Scientist: The target is a transcriptional regulator from Actinomycetes, and the chain here may be only one domain of it.
Target sequence: MRAGGAPVKERTRDTARDTARSPETLSPELLQEAAGRFGMLAATMRLHMVWVLAQGEQDVSSLAERVGGTVPAVSQHLAKLKLAGLVRSRREGRHQVYVVDDPHVAAIVAQMVAHLQGDPVEAAPVRGLGA
Starting binder, 87 residues: QFFFFFFGGHPTPDQVRALLRRLYERNPGDQDLIQKLIDLIEQVIQQGDKSLLQEIFDIMQEFVQRNPDREDRRYLLLIALFLDDID

Backbone model:
Amino acid sequence: MRAGGAPVKERTRDTARDTARSPETLSPELLQEAAGRFGMLAATMRLHMVWVLAQGEQDVSSLAERVGGTVPAVSQHLAKLKLAGLVRSRREGRHQVYVVDDPHVAAIVAQMVAHLQGDPVEAAPVRGLGA
Amino acid sequence: QFFFFFFGGHPTPDQVRALLRRLYERNPGDQDLIQKLIDLIEQVIQQGDKSLLQEIFDIMQEFVQRNPDREDRRYLLLIALFLDDID
């Protein structure tokens, strides 16, 4: 990574900054964080699990049934998704309940699915926003 | 130095060792937990013992529950990508 270039830095050798001329570039650290999360979603089973969890919370047994996996395999995938910060869990009684409650995570998956399904468009949603 | 010049998809074993050492140094209150993680991951790297992977992920989840800061979470994610590739 020579692009990261002595990564930190650059503080201020620069003159008066100009925010309008220099749109943000993404830091190498943010790129690694984002790429890592997409890497965890790039497994078919994990993507399916996030899709299901974005629509409603599940315990492991219910999730395994819905995605067609075994409880041990789904449990291991949940551990990876939690590590990536893509799902959360909480205890309810004797069960762990898993949820995708970050609207950004839910939107990423939902929009990719909608894009691939060619969602029937009632009207371009953007047109309806008061333009 | 602490640069990681890879980068196709996941770190190399030596980079994983460097990430683990940084995690250890940055978290003096969790060094016992991180040392267990180091020892188990080293066994996976040296011996290929994939039976240890579930225990490794359980320890990583315990560490995440302690709410590590953003840089430590990035290190954990990179380590997890390495482990997912060998799983």
Structures and binding effects alike are computed, judged by how a structure prediction model rates each interface, and none is measured. The parent, meaning the best design so far, is the starting binder. The first round is D87Y. The binder's D87 sits in the loop at the chain's end and forms a salt bridge with the target's K80. Would the D87Y variant be expected to bind less well than the parent?

Colleague: Yes, far less well, by prediction. The model doesn't settle on a trustworthy placement for Y87, so there are no new contacts to read. A likely reason is charge: tyrosine is neutral and can't replace the salt bridge to K80. The parent stays as it is.

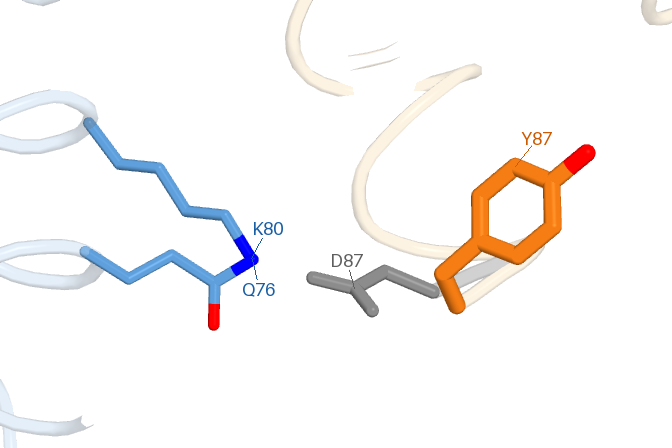
Close-up of D87Y, with the old side chain in gray, the new one in orange and the target's Q76 and K80 in blue. Each close-up shows one of several predicted models, with close polar atoms joined by dashes; a bond that most other predictions lack is treated as absent in the text.

Scientist: The next round tries D87K at the same spot, so the residue facing the target's K80 goes from negative to positive. Is that a predicted improvement in binding?

Colleague: No, a predicted regression, and a plain one. K87 keeps no lasting contact with the target. Lysine and K80 are both positive, so they probably repel each other. Elsewhere, the binder's L76 now rests against the target's L83, but that gain doesn't make up the difference. The parent keeps D87.

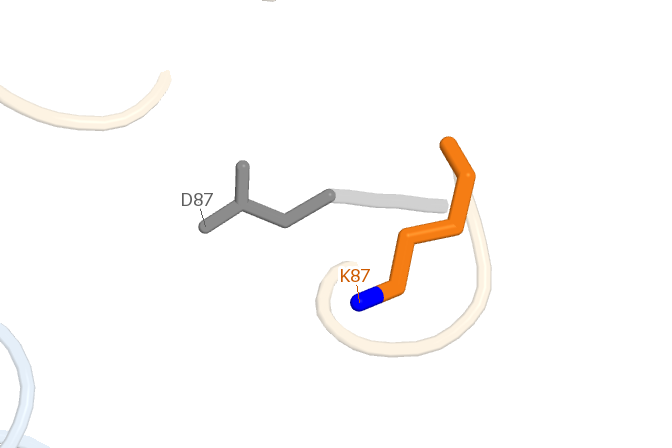
Close-up of D87K, with the old binder laid onto the new pose and no target residue close enough to be drawn.

Scientist: Now two replacements together, F4V and F5V, in the loop near the start of the binder. In the parent, neither phenylalanine has a steady contact with the target. Could the pair give the binder a tighter predicted hold?

Colleague: No, the predicted hold stays about the same. V4 makes a hydrogen bond to the target's Q32 through its backbone, and V5 still touches nothing steadily. Since both old side chains sit off the target, trimming them probably costs little. The pair isn't carried forward.

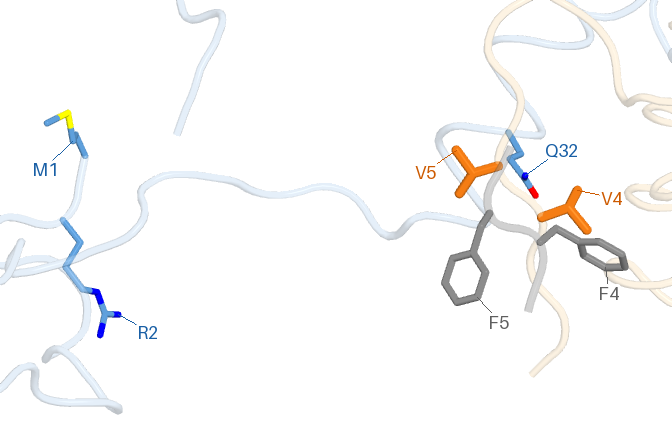
Close-up of F4V and F5V, with the target's M1, R2 and Q32.

Scientist: Then Q61D, in the binder's third helix. Q61 lies against the target's A79. Would this variant be predicted to bind less well than the parent?

Colleague: No, it is predicted to bind better. D61 leaves A79 and turns up against the target's K82, where it forms a salt bridge. The likely reason is that aspartate brings a negative charge to a positive residue, which neutral glutamine can't do. The binder's F3 and F6 also come to rest on Q32. Q61D is carried forward, so the parent now has D61.

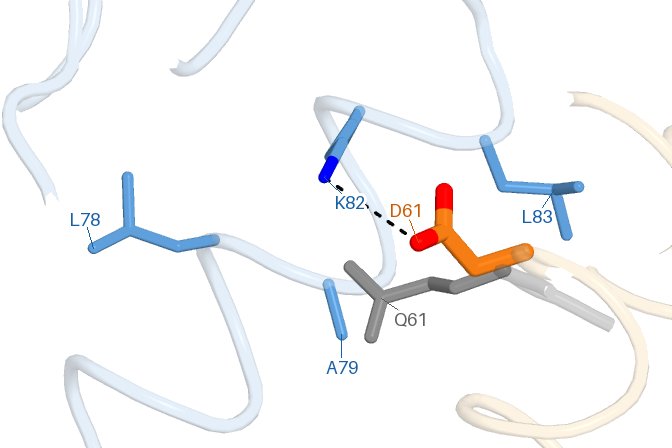
Close-up of Q61D, with the target's L78, A79, K82 and L83.

Scientist: With that parent, the round is R74E, in the fourth helix. R74 hydrogen-bonds to the target's Q32 and lies along E33. Does the charge reversal represent a predicted improvement?

Colleague: No, the model calls it a regression. E74 does find a salt bridge with the target's R37, but it also sits close to E33, another negative residue. That repulsion, with the loss of the Q32 hydrogen bond, probably outweighs the new pairing. F6 also loses Q32, and F57 loses L83. R74 stays.

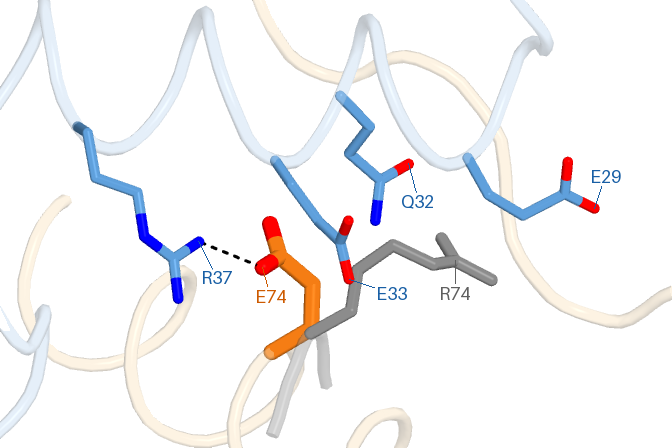
Close-up of R74E, with the target's E29, Q32, E33 and R37.

Scientist: E71F comes next, also in the fourth helix. E71 has no steady contact with the target. Could a large aromatic ring there give a tighter predicted hold?

Colleague: No, a looser one, according to the predictions. F71 doesn't reach the target steadily either. What changes is next door, where the binder's R70 loses its salt bridge with the target's E33. That loss may account for the drop, though the contacts don't show why this replacement causes it. The parent is unchanged.

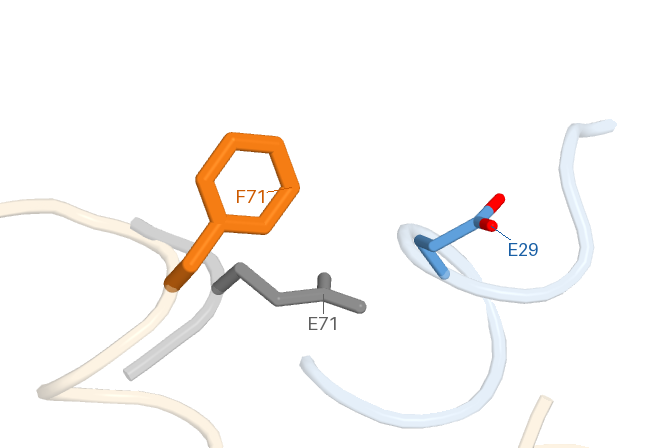
Close-up of E71F, with the target's E29.

Scientist: The next round pairs D61E with L77Y. D61 holds the salt bridge to K82, and L77, in the fourth helix, nestles against the target's G36, R37, M40 and A84. Is the double variant expected to bind less well than the parent?

Colleague: Yes, far less well, by prediction, and the model finds no reliable pose for either new residue. Glutamate keeps the negative charge, while tyrosine is bulkier and more polar than leucine, so L77Y might be the more disruptive half. That is only a guess, because the two are never separated. Neither is kept.

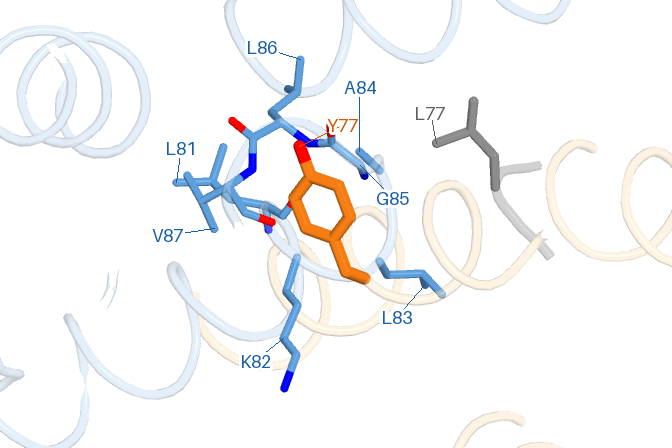
Close-up of L77Y, laid onto the earlier design's pose, with the target's L81, K82, L83, A84, G85, L86 and V87.

Scientist: Now F57V, in the third helix. F57 covers the target's K80 and L83. Does the smaller side chain bring a predicted improvement?

Colleague: No, a predicted regression. V57 touches A79 instead and gives up both K80 and L83. Valine is still greasy but much smaller than phenylalanine, so it probably can't cover the same surface. F3 and F6 also drop their contacts with Q32. F57 stays in the parent.

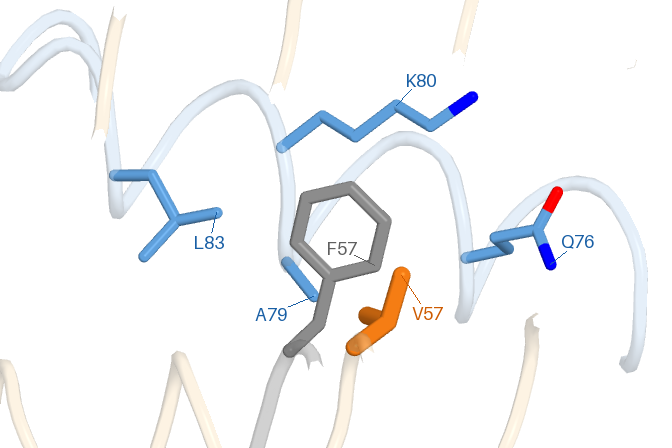
Close-up of F57V, with the target's Q76, A79, K80 and L83.

Scientist: Back to position 74 with R74K, which keeps the positive charge. R74 has the hydrogen bond to Q32 and the contact with E33. Could lysine give a tighter predicted hold?

Colleague: No, the hold is predicted to be looser. K74 stays against the target's E33 and forms a salt bridge with it, but the hydrogen bond to Q32 is gone. So the right charge alone doesn't seem to be enough here. Losing Q32 is the likely cost, and it is a loss that R74E shares. The parent keeps arginine.

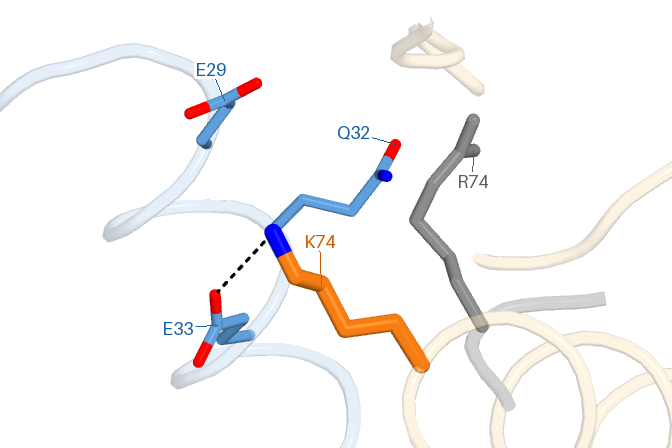
Close-up of R74K, with the target's E29, Q32 and E33.

Scientist: Next is L53M, near the start of the third helix. L53 makes only marginal contact with the target's Q76. Would the methionine variant be predicted to bind less well?

Colleague: No, about as well, by prediction. M53 makes the same faint contact with Q76. Leucine and methionine are both greasy and similar in size, which probably explains the small effect. F3 and F6 lose their contacts with Q32, yet the prediction hardly moves. The replacement isn't carried forward.

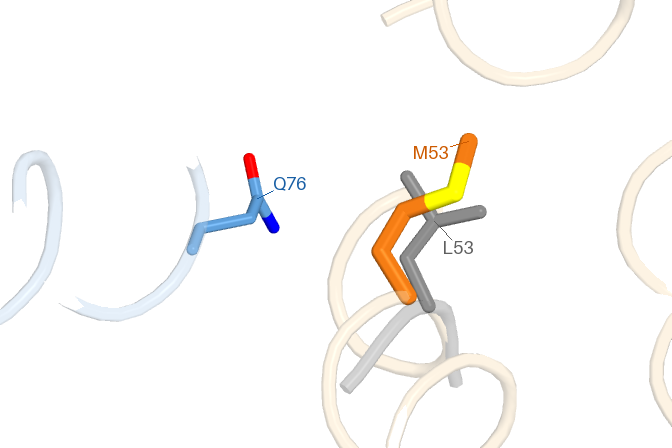
Close-up of L53M, with the target's Q76.

Scientist: F57S returns to the third-helix phenylalanine that covers K80 and L83. Does serine there represent a predicted improvement?

Colleague: No, a regression, and a large one in the model's view. S57 reaches only A79, as V57 does, and loses K80 and L83. Serine is both small and polar, so it probably offers even less than valine to a greasy neighbor like L83. The parent still has F57.

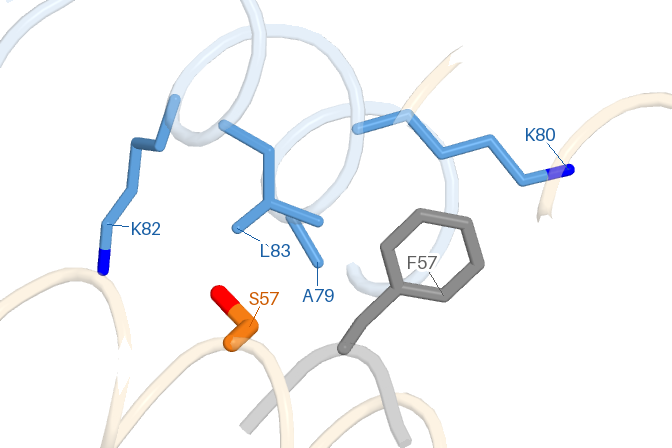
Close-up of F57S, with the target's A79, K80, K82 and L83.

Scientist: And L53H, at the position that just grazes Q76. Could histidine give the binder a tighter predicted hold?

Colleague: No, a much looser one, by prediction. H53 grazes Q76 just as leucine does, so its own contact doesn't explain the result. The losses lie elsewhere: F6 and L78 come away from Q32, and F57 comes away from L83. Histidine is more polar than leucine or methionine, which may be what position 53 tolerates poorly. L53 stays.

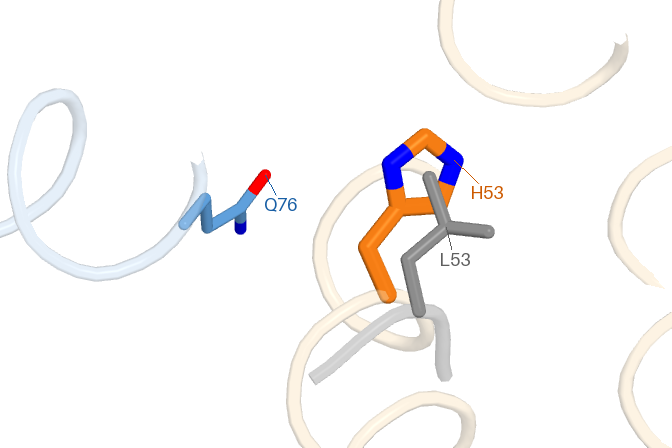
Close-up of L53H, with the target's Q76.

Scientist: Now the loop near the start again, with F3R. In the current parent, F3 rests on the target's Q32. Is this variant expected to bind less well than the parent?

Colleague: Yes, less well, according to the predictions. R3 has no steady contact with the target, so the one to Q32 is lost. Swapping an aromatic ring for a charged chain probably removes useful packing here. F3 remains in the parent.

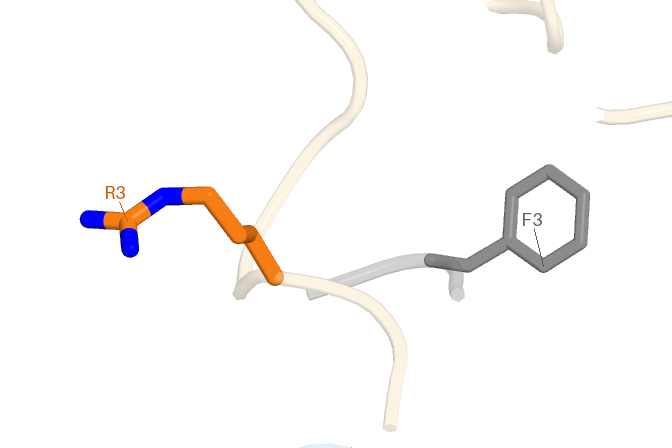
Close-up of F3R, with the old binder laid onto the new pose and no target residue close enough to be drawn.

Scientist: Another pair: F57Y and D84F. F57 covers K80 and L83, while D84, in the fourth helix, forms salt bridges with the target's R46 and K80. Do the two together make a predicted improvement?

Colleague: No, a large predicted regression, with no dependable pose for either residue. D84F removes a negative charge that faces two positive residues, so it is a plausible culprit. F57Y keeps the ring but adds a polar group, and its share can't be separated out. The parent keeps both old residues.

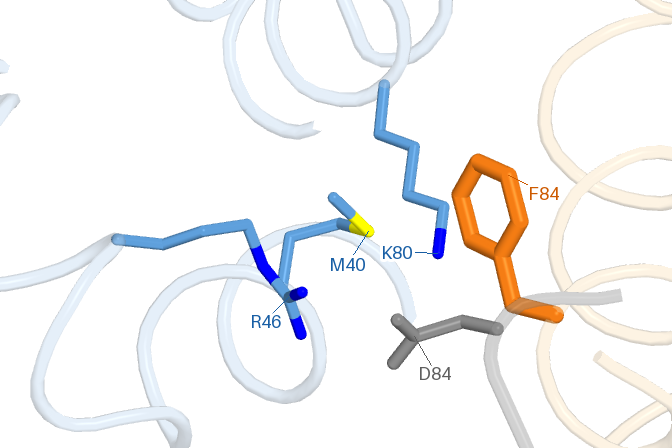
Close-up of D84F, with the target's M40, R46 and K80.

Scientist: L81F is next, in the fourth helix. L81 sits against the target's G36, G39 and M40. Could the larger ring give a tighter predicted hold?

Colleague: No, a far looser one, as modelled. F81 touches the same three residues, so the local contacts look intact. But F57 and M60 lose L83, and L78 loses Q32, while Q54 gains a hydrogen bond to the target's S75. Perhaps the bulkier ring doesn't fit without disturbing its neighbors. L81 stays.

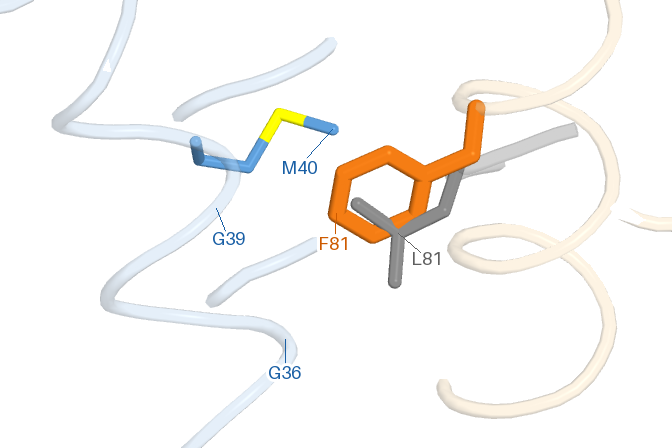
Close-up of L81F, with the target's G36, G39 and M40.

Scientist: Now F3H together with L53F. F3 rests on Q32, and L53 barely reaches Q76. Would this double variant be predicted to bind less well than the parent?

Colleague: Yes, less well, by prediction. F53 does press more firmly on Q76, but H3 has no steady contact with the target. Losing F3's packing could explain the drop, as F3R alone also loses it and also scores worse. What L53F does by itself stays unknown. Neither replacement is kept.

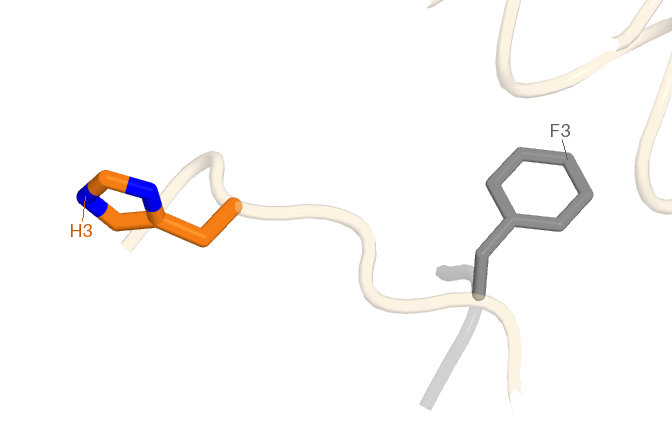
Close-up of F3H, with the old binder laid onto the new pose and no target residue close enough to be drawn.

Scientist: Then A80V, in the fourth helix. A80 only lightly touches the target's M40 and L83. Does valine represent a predicted improvement?

Colleague: Yes, a large one, by prediction. V80 packs firmly against M40, K80 and L83, and the binder's D84 also comes to rest on M40. Valine is larger than alanine and just as greasy, so it probably covers more of this surface. A80V is carried forward, and the parent now has D61 and V80.

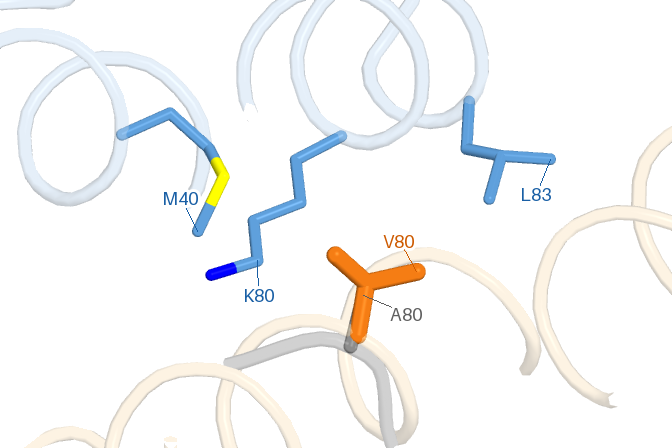
Close-up of A80V, with the target's M40, K80 and L83.

Scientist: From that parent, Q1S and L76I go in together. Q1, at the very start of the chain, faintly touches the target's E29, and L76, in the fourth helix, has no steady contact. Could the pair tighten the predicted hold?

Colleague: Yes, a tighter hold is predicted. S1 hydrogen-bonds with E29, and I76 packs on L83, while D84 loses its contact with M40. Both new contacts may help, but nothing shows which replacement matters more. Both are carried forward.

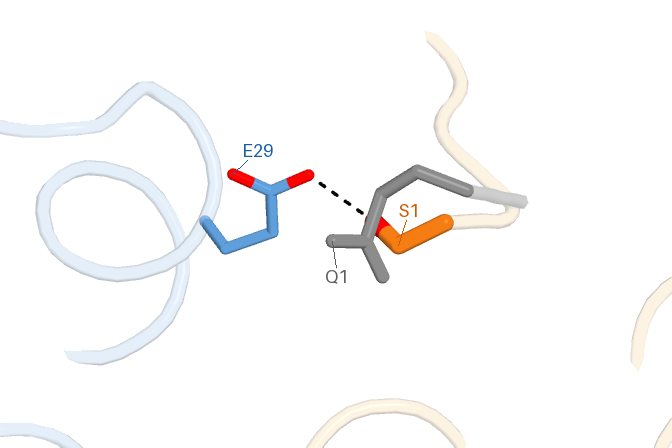
Close-up of Q1S, with the old binder laid onto the new pose and the target's E29.

Scientist: The round after that is P68D, in the loop before the fourth helix. P68 has no steady contact with the target. Is the variant expected to bind less well than the parent?

Colleague: No, about as well, by prediction. D68 has no steady contact either, which fits a small effect. V64 gains L83 and L77 gains R37, but the prediction doesn't shift with them. P68 stays.

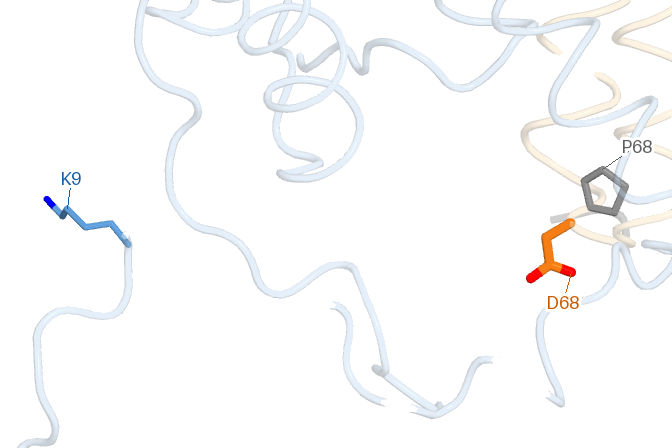
Close-up of P68D, with the target's K9.

Scientist: Which design stands as the best overall, and how does it compare with the start?

Colleague: It is the parent from the Q1S and L76I round. It carries four replacements, Q1S, Q61D, L76I and A80V, and is predicted to bind far better than the starting binder.
Final binder: SFFFFFFGGHPTPDQVRALLRRLYERNPGDQDLIQKLIDLIEQVIQQGDKSLLQEIFDIMDEFVQRNPDREDRRYILLIVLFLDDID

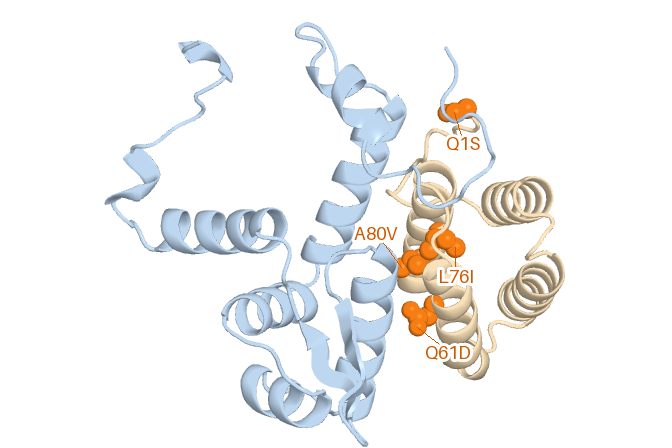
The whole final complex, with the target in pale blue, the binder in pale orange and the side chains that differ from the start as orange spheres.

Scientist: So what does this target want from a binder?

Colleague: The predictions favor matching its charges first. The target's K80, K82 and R46 call for acids: D87 beats both tyrosine and lysine, and D61 beats glutamine. D84 makes the right salt bridges, but it is tested only alongside F57Y. On the other side, E33 and Q32 favor arginine at 74, since lysine and glutamate both lose the hydrogen bond to Q32 and both score worse. R70 also pairs with E33, though it is never replaced itself.

Between those charges, the target's M40, L83 and G36 want greasy side chains of the right size. Position 57 favors phenylalanine over valine or serine, position 80 favors valine over alanine, and position 81 favors leucine over phenylalanine. L77 fits here too, but its one replacement comes with D61E, so that lesson is tentative. Position 53 accepts leucine or methionine, but not histidine.

At the start of the chain, F3 appears worth keeping for its contact with Q32, while F4 and F5 tolerate valine as a pair. S1 and I76 look helpful together, with their separate shares unknown.

What to avoid is a positive residue facing K80, a negative one beside E33, small or polar side chains at 57, and extra bulk at 81. A new contact isn't proof of a gain either: several variants pick one up and are still predicted to bind worse.